# Substitutions in a minibinder against beta-lactamase

The surface of beta-lactamase covered by the binder consisted of several helices and an adjoining loop, with lysines and arginines interspersed among nonpolar and aromatic side chains. The starting design, a helical minibinder of 83 residues, also touched the target's N-terminal segment.

Target sequence: MRRVFCALLLALTYAAGASPQPVVAADSLEDAEFAYERGEYTQAARLFSPLAEQGVASAQFYLGLMHEKGRGVRQDNSTALAWFRKAAAQGYAGPQSNLGLMYERGRGVRKDLVRALMWYHIAGAMLKGDEGKAAVKRRDYLTSHMTAEQIEQAQEMARRCQQSQFKQCD

Starting binder sequence: MEDFLLDEDEDENLNEETVILIIKDYLKAFFYFYFEGDLYHAYQDAEDALELAKKYGISLEKVLEILDEAYEEYKKEEEEKKQ

All structures and effects on binding were computed with a model rather than measured. Each mutant was built from, and compared with, the best design up to that point, termed the parent sequence. Substituted positions always refer to the binder.

1. The first mutant combined D to T at position 7 with D to W at position 48. Loop residue D7 had rested against target G106, while D48 in helix 2 had formed salt bridges with target K69, R105 and R107. The calculation disfavored the pair, which was dropped. The binder could not be placed reliably, possibly because a bulky neutral ring had replaced an acid among basic residues.

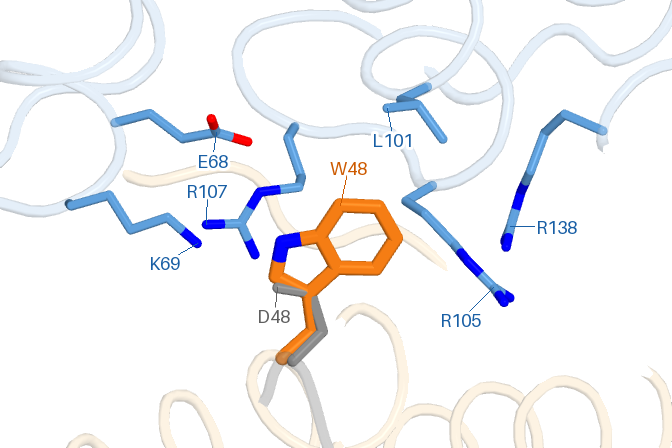
D to W at position 48, with the old side chain in gray, the new one in orange and target residues, including K69, R105 and R107, in blue. Each close-up shows one of several predicted models, with close polar atoms joined by dashes; the description keeps to bonds found in a majority of the models.

2. Helix 2 received H to W at position 41 and E to D at position 51. H41 had contacted target A134 and R138, and E51 had paired with target K69. The modelled interface improved greatly, and this mutant became the parent sequence. W41 kept the histidine's partners, reached target S97 and Y120, and hydrogen-bonded to the A134 backbone, while D51 retained the salt bridge. The larger ring probably filled the site better, although neither substitution was tested alone.

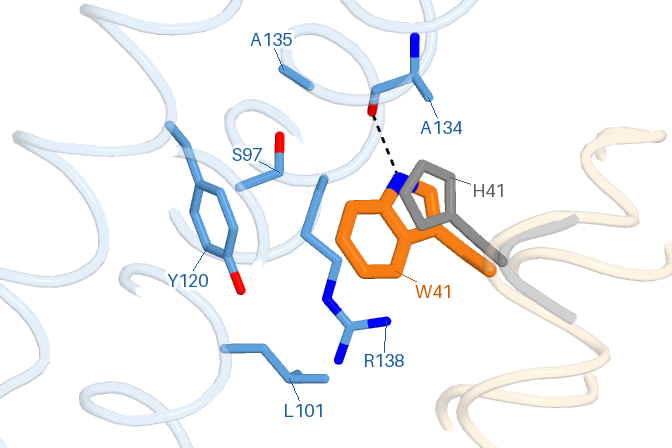
H to W at position 41, with target S97, Y120, A134 and R138.

3. Y to V at position 32 accompanied W to D at position 41. Y32 in helix 1 had lain against target Y141, and W41 among target S97, Y120, A134 and R138. Expected to be a much weaker binder, the mutant was discarded. V32 still touched target Y141, but D41 made only a backbone hydrogen bond with target R138, and the binder shifted. Lost aromatic packing was a likely cause.

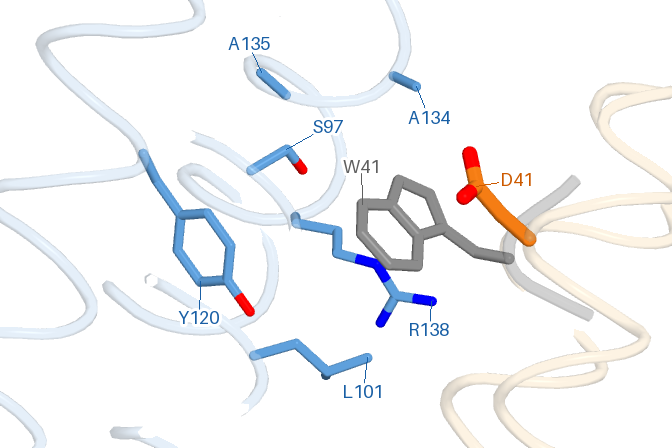
W to D at position 41, with target S97, Y120, A134 and R138.

4. F to E at position 4 was paired with W to H at position 41. Loop residue F4 had touched target L113 and H145 and made a backbone hydrogen bond to K111; W41 had extended to target S97 and Y120. The modelled interface deteriorated, so the parent sequence stood. E4 had no lasting partner, and H41 reached only target A134 and R138. Either loss of packing could have been responsible.

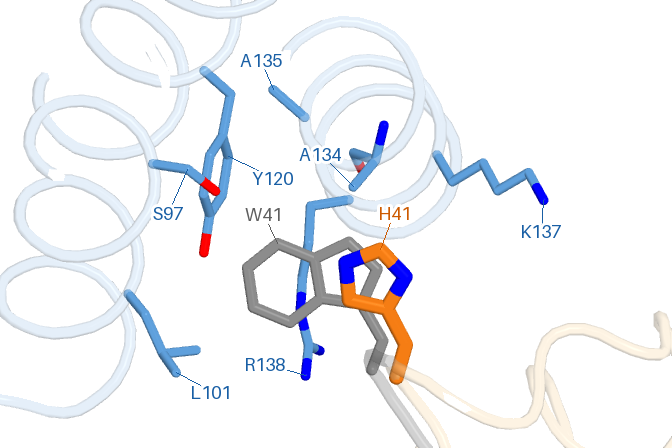
W to H at position 41, with target S97, Y120, A134 and R138.

5. This mutant carried D to E at position 9 and L to F at position 67. Loop residue D9 had engaged target N77 and G106 through G108, and L67 in helix 3 had touched target R2 and F5. Predicted binding was essentially unchanged, and neither substitution was kept. E9 lost the backbone bond to target G106, while F67 added target M1. Both preserved side-chain character, which may explain the tolerance.

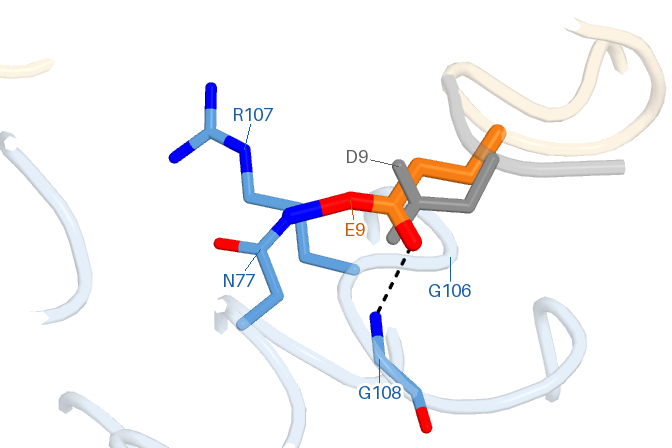
D to E at position 9, with target N77, G106, R107 and G108.

6. F to V at position 33 was made alongside Y to F at position 40. F33 in helix 1 had nestled against target K137, R138 and Y141, whereas Y40 in helix 2 had only grazed target N98 and A134. By the model, the mutant was far less likely to bind, and it was rejected. No dependable arrangement emerged; valine may have been too short to cover the surface beneath F33.

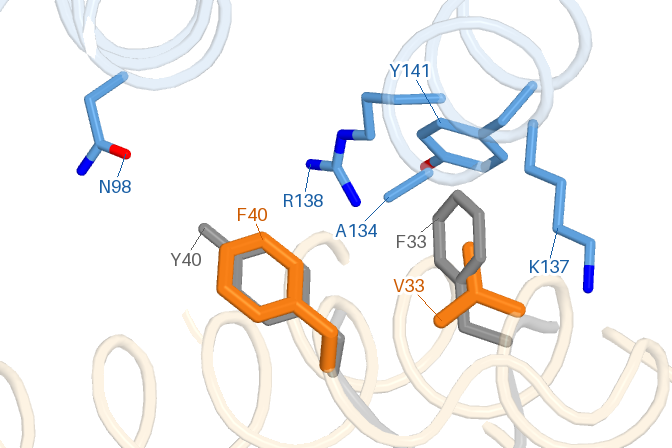
F to V at position 33 and Y to F at position 40, with target N98, A134, K137, R138 and Y141.

7. The next substitutions were D to T at position 45 and Y to S at position 71. D45 in helix 2 had formed salt bridges with target R105 and R138, and Y71 in helix 3 had touched target M1. The calculation strongly disfavored this mutant, leaving the parent sequence in place. Its placement was uncertain, but neutral threonine presumably could not balance the arginines.

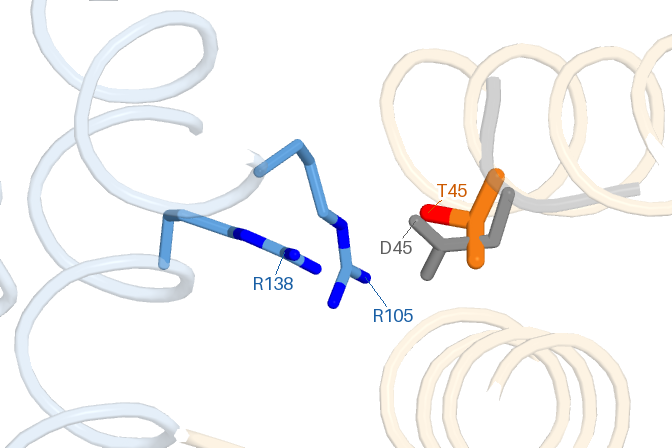
D to T at position 45, with target R105 and R138.

8. D to E at position 9 returned, now with W to F at position 41. D9 had engaged target N77 and G106 through G108, and W41 had contacted target S97, Y120, A134 and R138. The mutant was expected to be a weaker binder and was set aside. E9 held only the target G108 backbone. F41 lost target S97 and the hydrogen bond to A134, suggesting that tryptophan's size and ring NH both mattered.

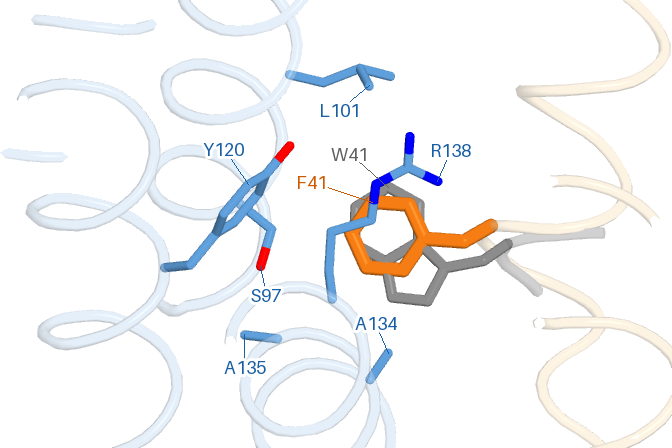
W to F at position 41, with target S97, Y120, A134 and R138.

9. Helix 1 received F to L at position 33 and E to R at position 36. F33 had covered target K137, R138 and Y141, while E36 had just brushed K137. The modelled interface deteriorated sharply, and the pair was dropped. L33 no longer reached target Y141. R36 made a backbone hydrogen bond to target K137, which lost its salt bridge with binder D38. Both reduced aromatic contact and added positive charge may have contributed.

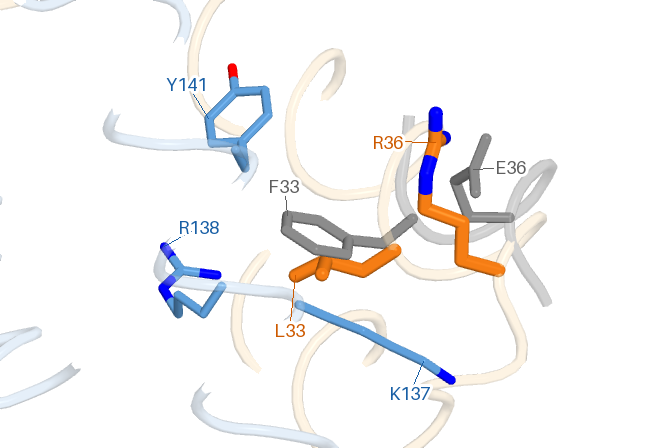
F to L at position 33 and E to R at position 36, with target K137, R138 and Y141.

10. F to Y at position 4 was combined with E to D at position 47. F4 had contacted target K111, L113 and H145, and E47 in helix 2 had paired with target K69 and R71. The calculation showed no clear preference, so the parent sequence remained. Y4 added target L142, while D47 lost target R71. These differences may have been minor or may have offset each other.

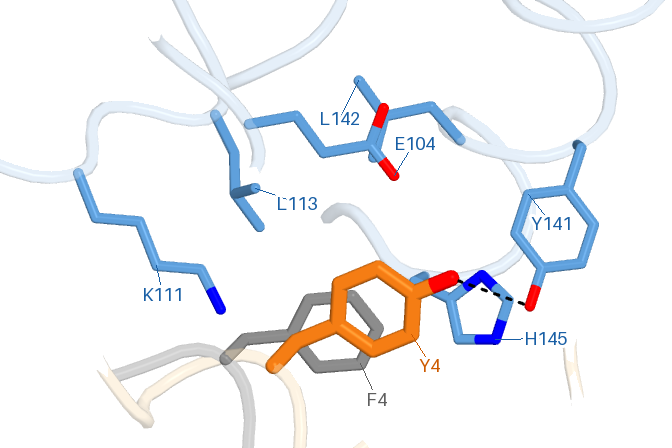
F to Y at position 4, with target K111, L113, L142 and H145.

11. E to Q at position 10 came with D to L at position 45. Loop residue E10 had lacked a consistent partner, whereas D45 had bridged target R105 and R138. A far weaker binder was predicted, and neither substitution was retained. The model settled on no reliable complex. As in mutant 7, removing the acid beside the arginines was the likelier cause.

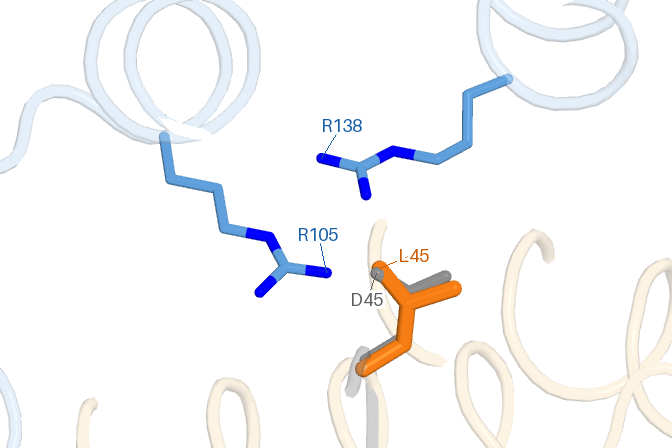
D to L at position 45, with target R105 and R138.

12. F to E at position 4 was tested with Y to W at position 26. F4 had touched target K111, L113 and H145, and Y26 in helix 1 had leaned on target R105. The mutant was about as likely to bind, by the model, and was not adopted. E4 made no persistent contact, W26 stayed against target R105, and binder Y40 gained a hydrogen bond to target N98. F4 thus seemed dispensable, pointing toward position 41 in mutant 4.

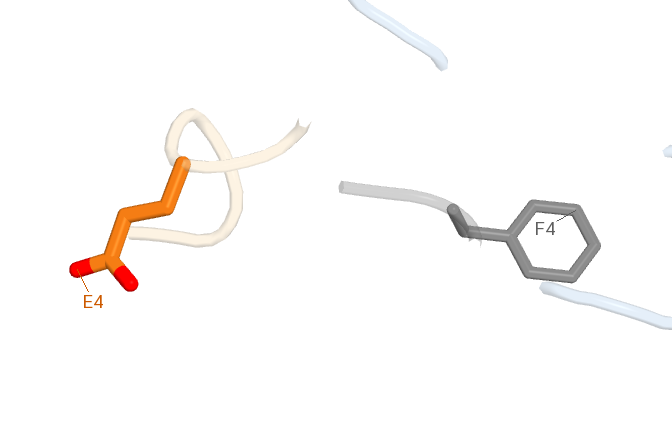
F to E at position 4, with the old binder laid onto the new pose and no target residue near enough to draw.

13. L to Q at position 6 was joined by D to W at position 45. Loop residue L6 had made a backbone hydrogen bond to target K111, and D45 had paired with target R105 and R138. The mutant was heavily disfavored by the calculation and was discarded. No trustworthy binding geometry was found. Like threonine and leucine, tryptophan lacked the charge that this site appeared to need.

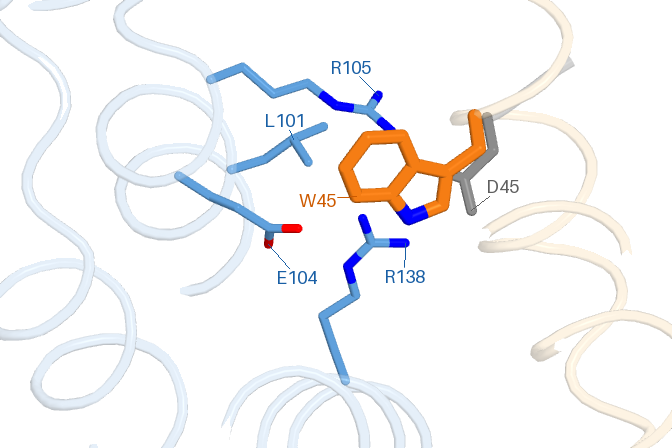
D to W at position 45, laid onto the earlier design's pose, with target L101, E104, R105 and R138.

14. This mutant combined E to Y at position 8 with Y to K at position 43. Loop residue E8 had bonded to the target R105 backbone and paired with R107; Y43 in helix 2 had touched target L8 and L12. The modelled interface improved, giving a new parent sequence. Y8 lay against target K111, and K43 kept the tyrosine's contacts. Binder F4 gained target Y141 and L142, and binder E10 bonded to the target G106 backbone, so a resettled loop may have helped.

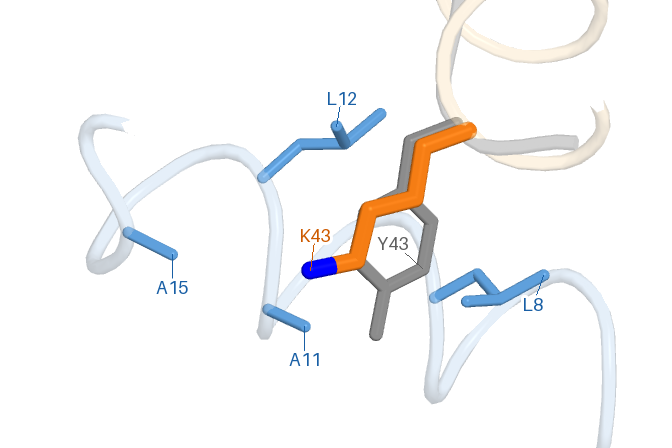
Y to K at position 43, with target L8, A11, L12 and A15.

15. Y to V at position 34 accompanied Q to R at position 44. Y34 in helix 1 had contacted target V4, and Q44 in helix 2 had rested on target L101. The mutant was expected to be a stronger binder, and both substitutions were kept. V34 had no stable partner. R44 formed a salt bridge with target E68 and a hydrogen bond to N98, which plausibly outweighed repulsion from nearby target K69 and R107.

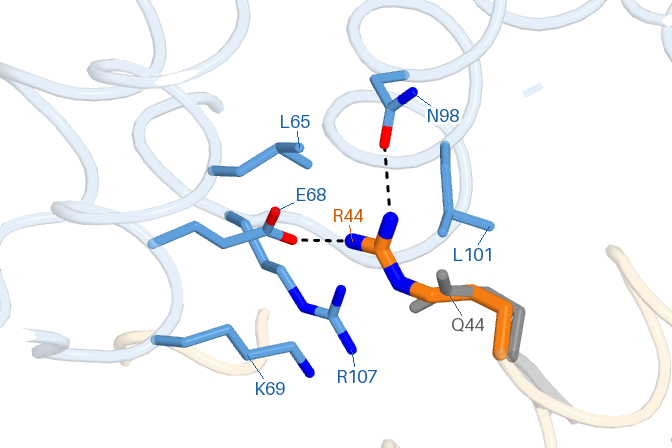
Q to R at position 44, with target E68, K69, N98, L101 and R107.

Mutant 15 was the best design overall, with a confidently modelled interface strongly favored over that of the starting design. It carried W41 and D51 from mutant 2, Y8 and K43 from mutant 14, and its own V34 and R44.

Final binder sequence: MEDFLLDYDEDENLNEETVILIIKDYLKAFFYFVFEGDLYWAKRDAEDALDLAKKYGISLEKVLEILDEAYEEYKKEEEEKKQ

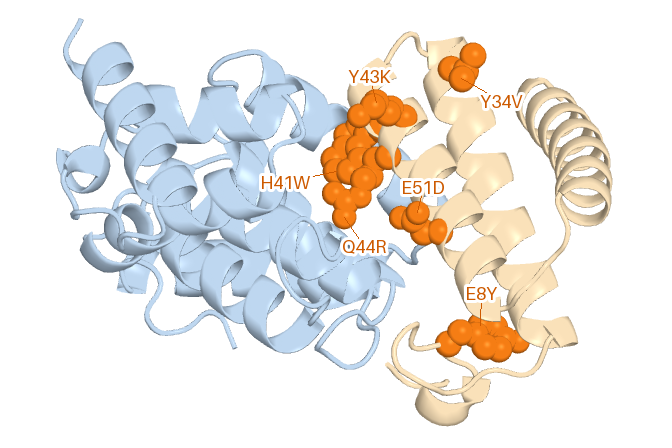
The final complex, with the target in pale blue, the binder in pale orange and side chains that differ from the start as orange spheres.

Against this target, the predictions favored acids facing the basic residues: binder D45 against target R105 and R138, D48 against target K69, R105 and R107, and D51 against target K69. They also favored aromatic side chains nearby, with binder F33 on target K137, R138 and Y141, and binder W41 reaching target S97 and Y120 while bonding to the A134 backbone. In the best model, binder R44 met target E68, and the acidic binder loop from D9 to D11 lay along target R105 to K111.

The calculation disfavored mutants that removed the charge at position 45 or 48 or put smaller side chains at 33 or 41, while tolerating the substitutions tried at 26, 47 and 67. Because substitutions came in pairs, these assignments remained inferences, best supported at positions 33, 41 and 45.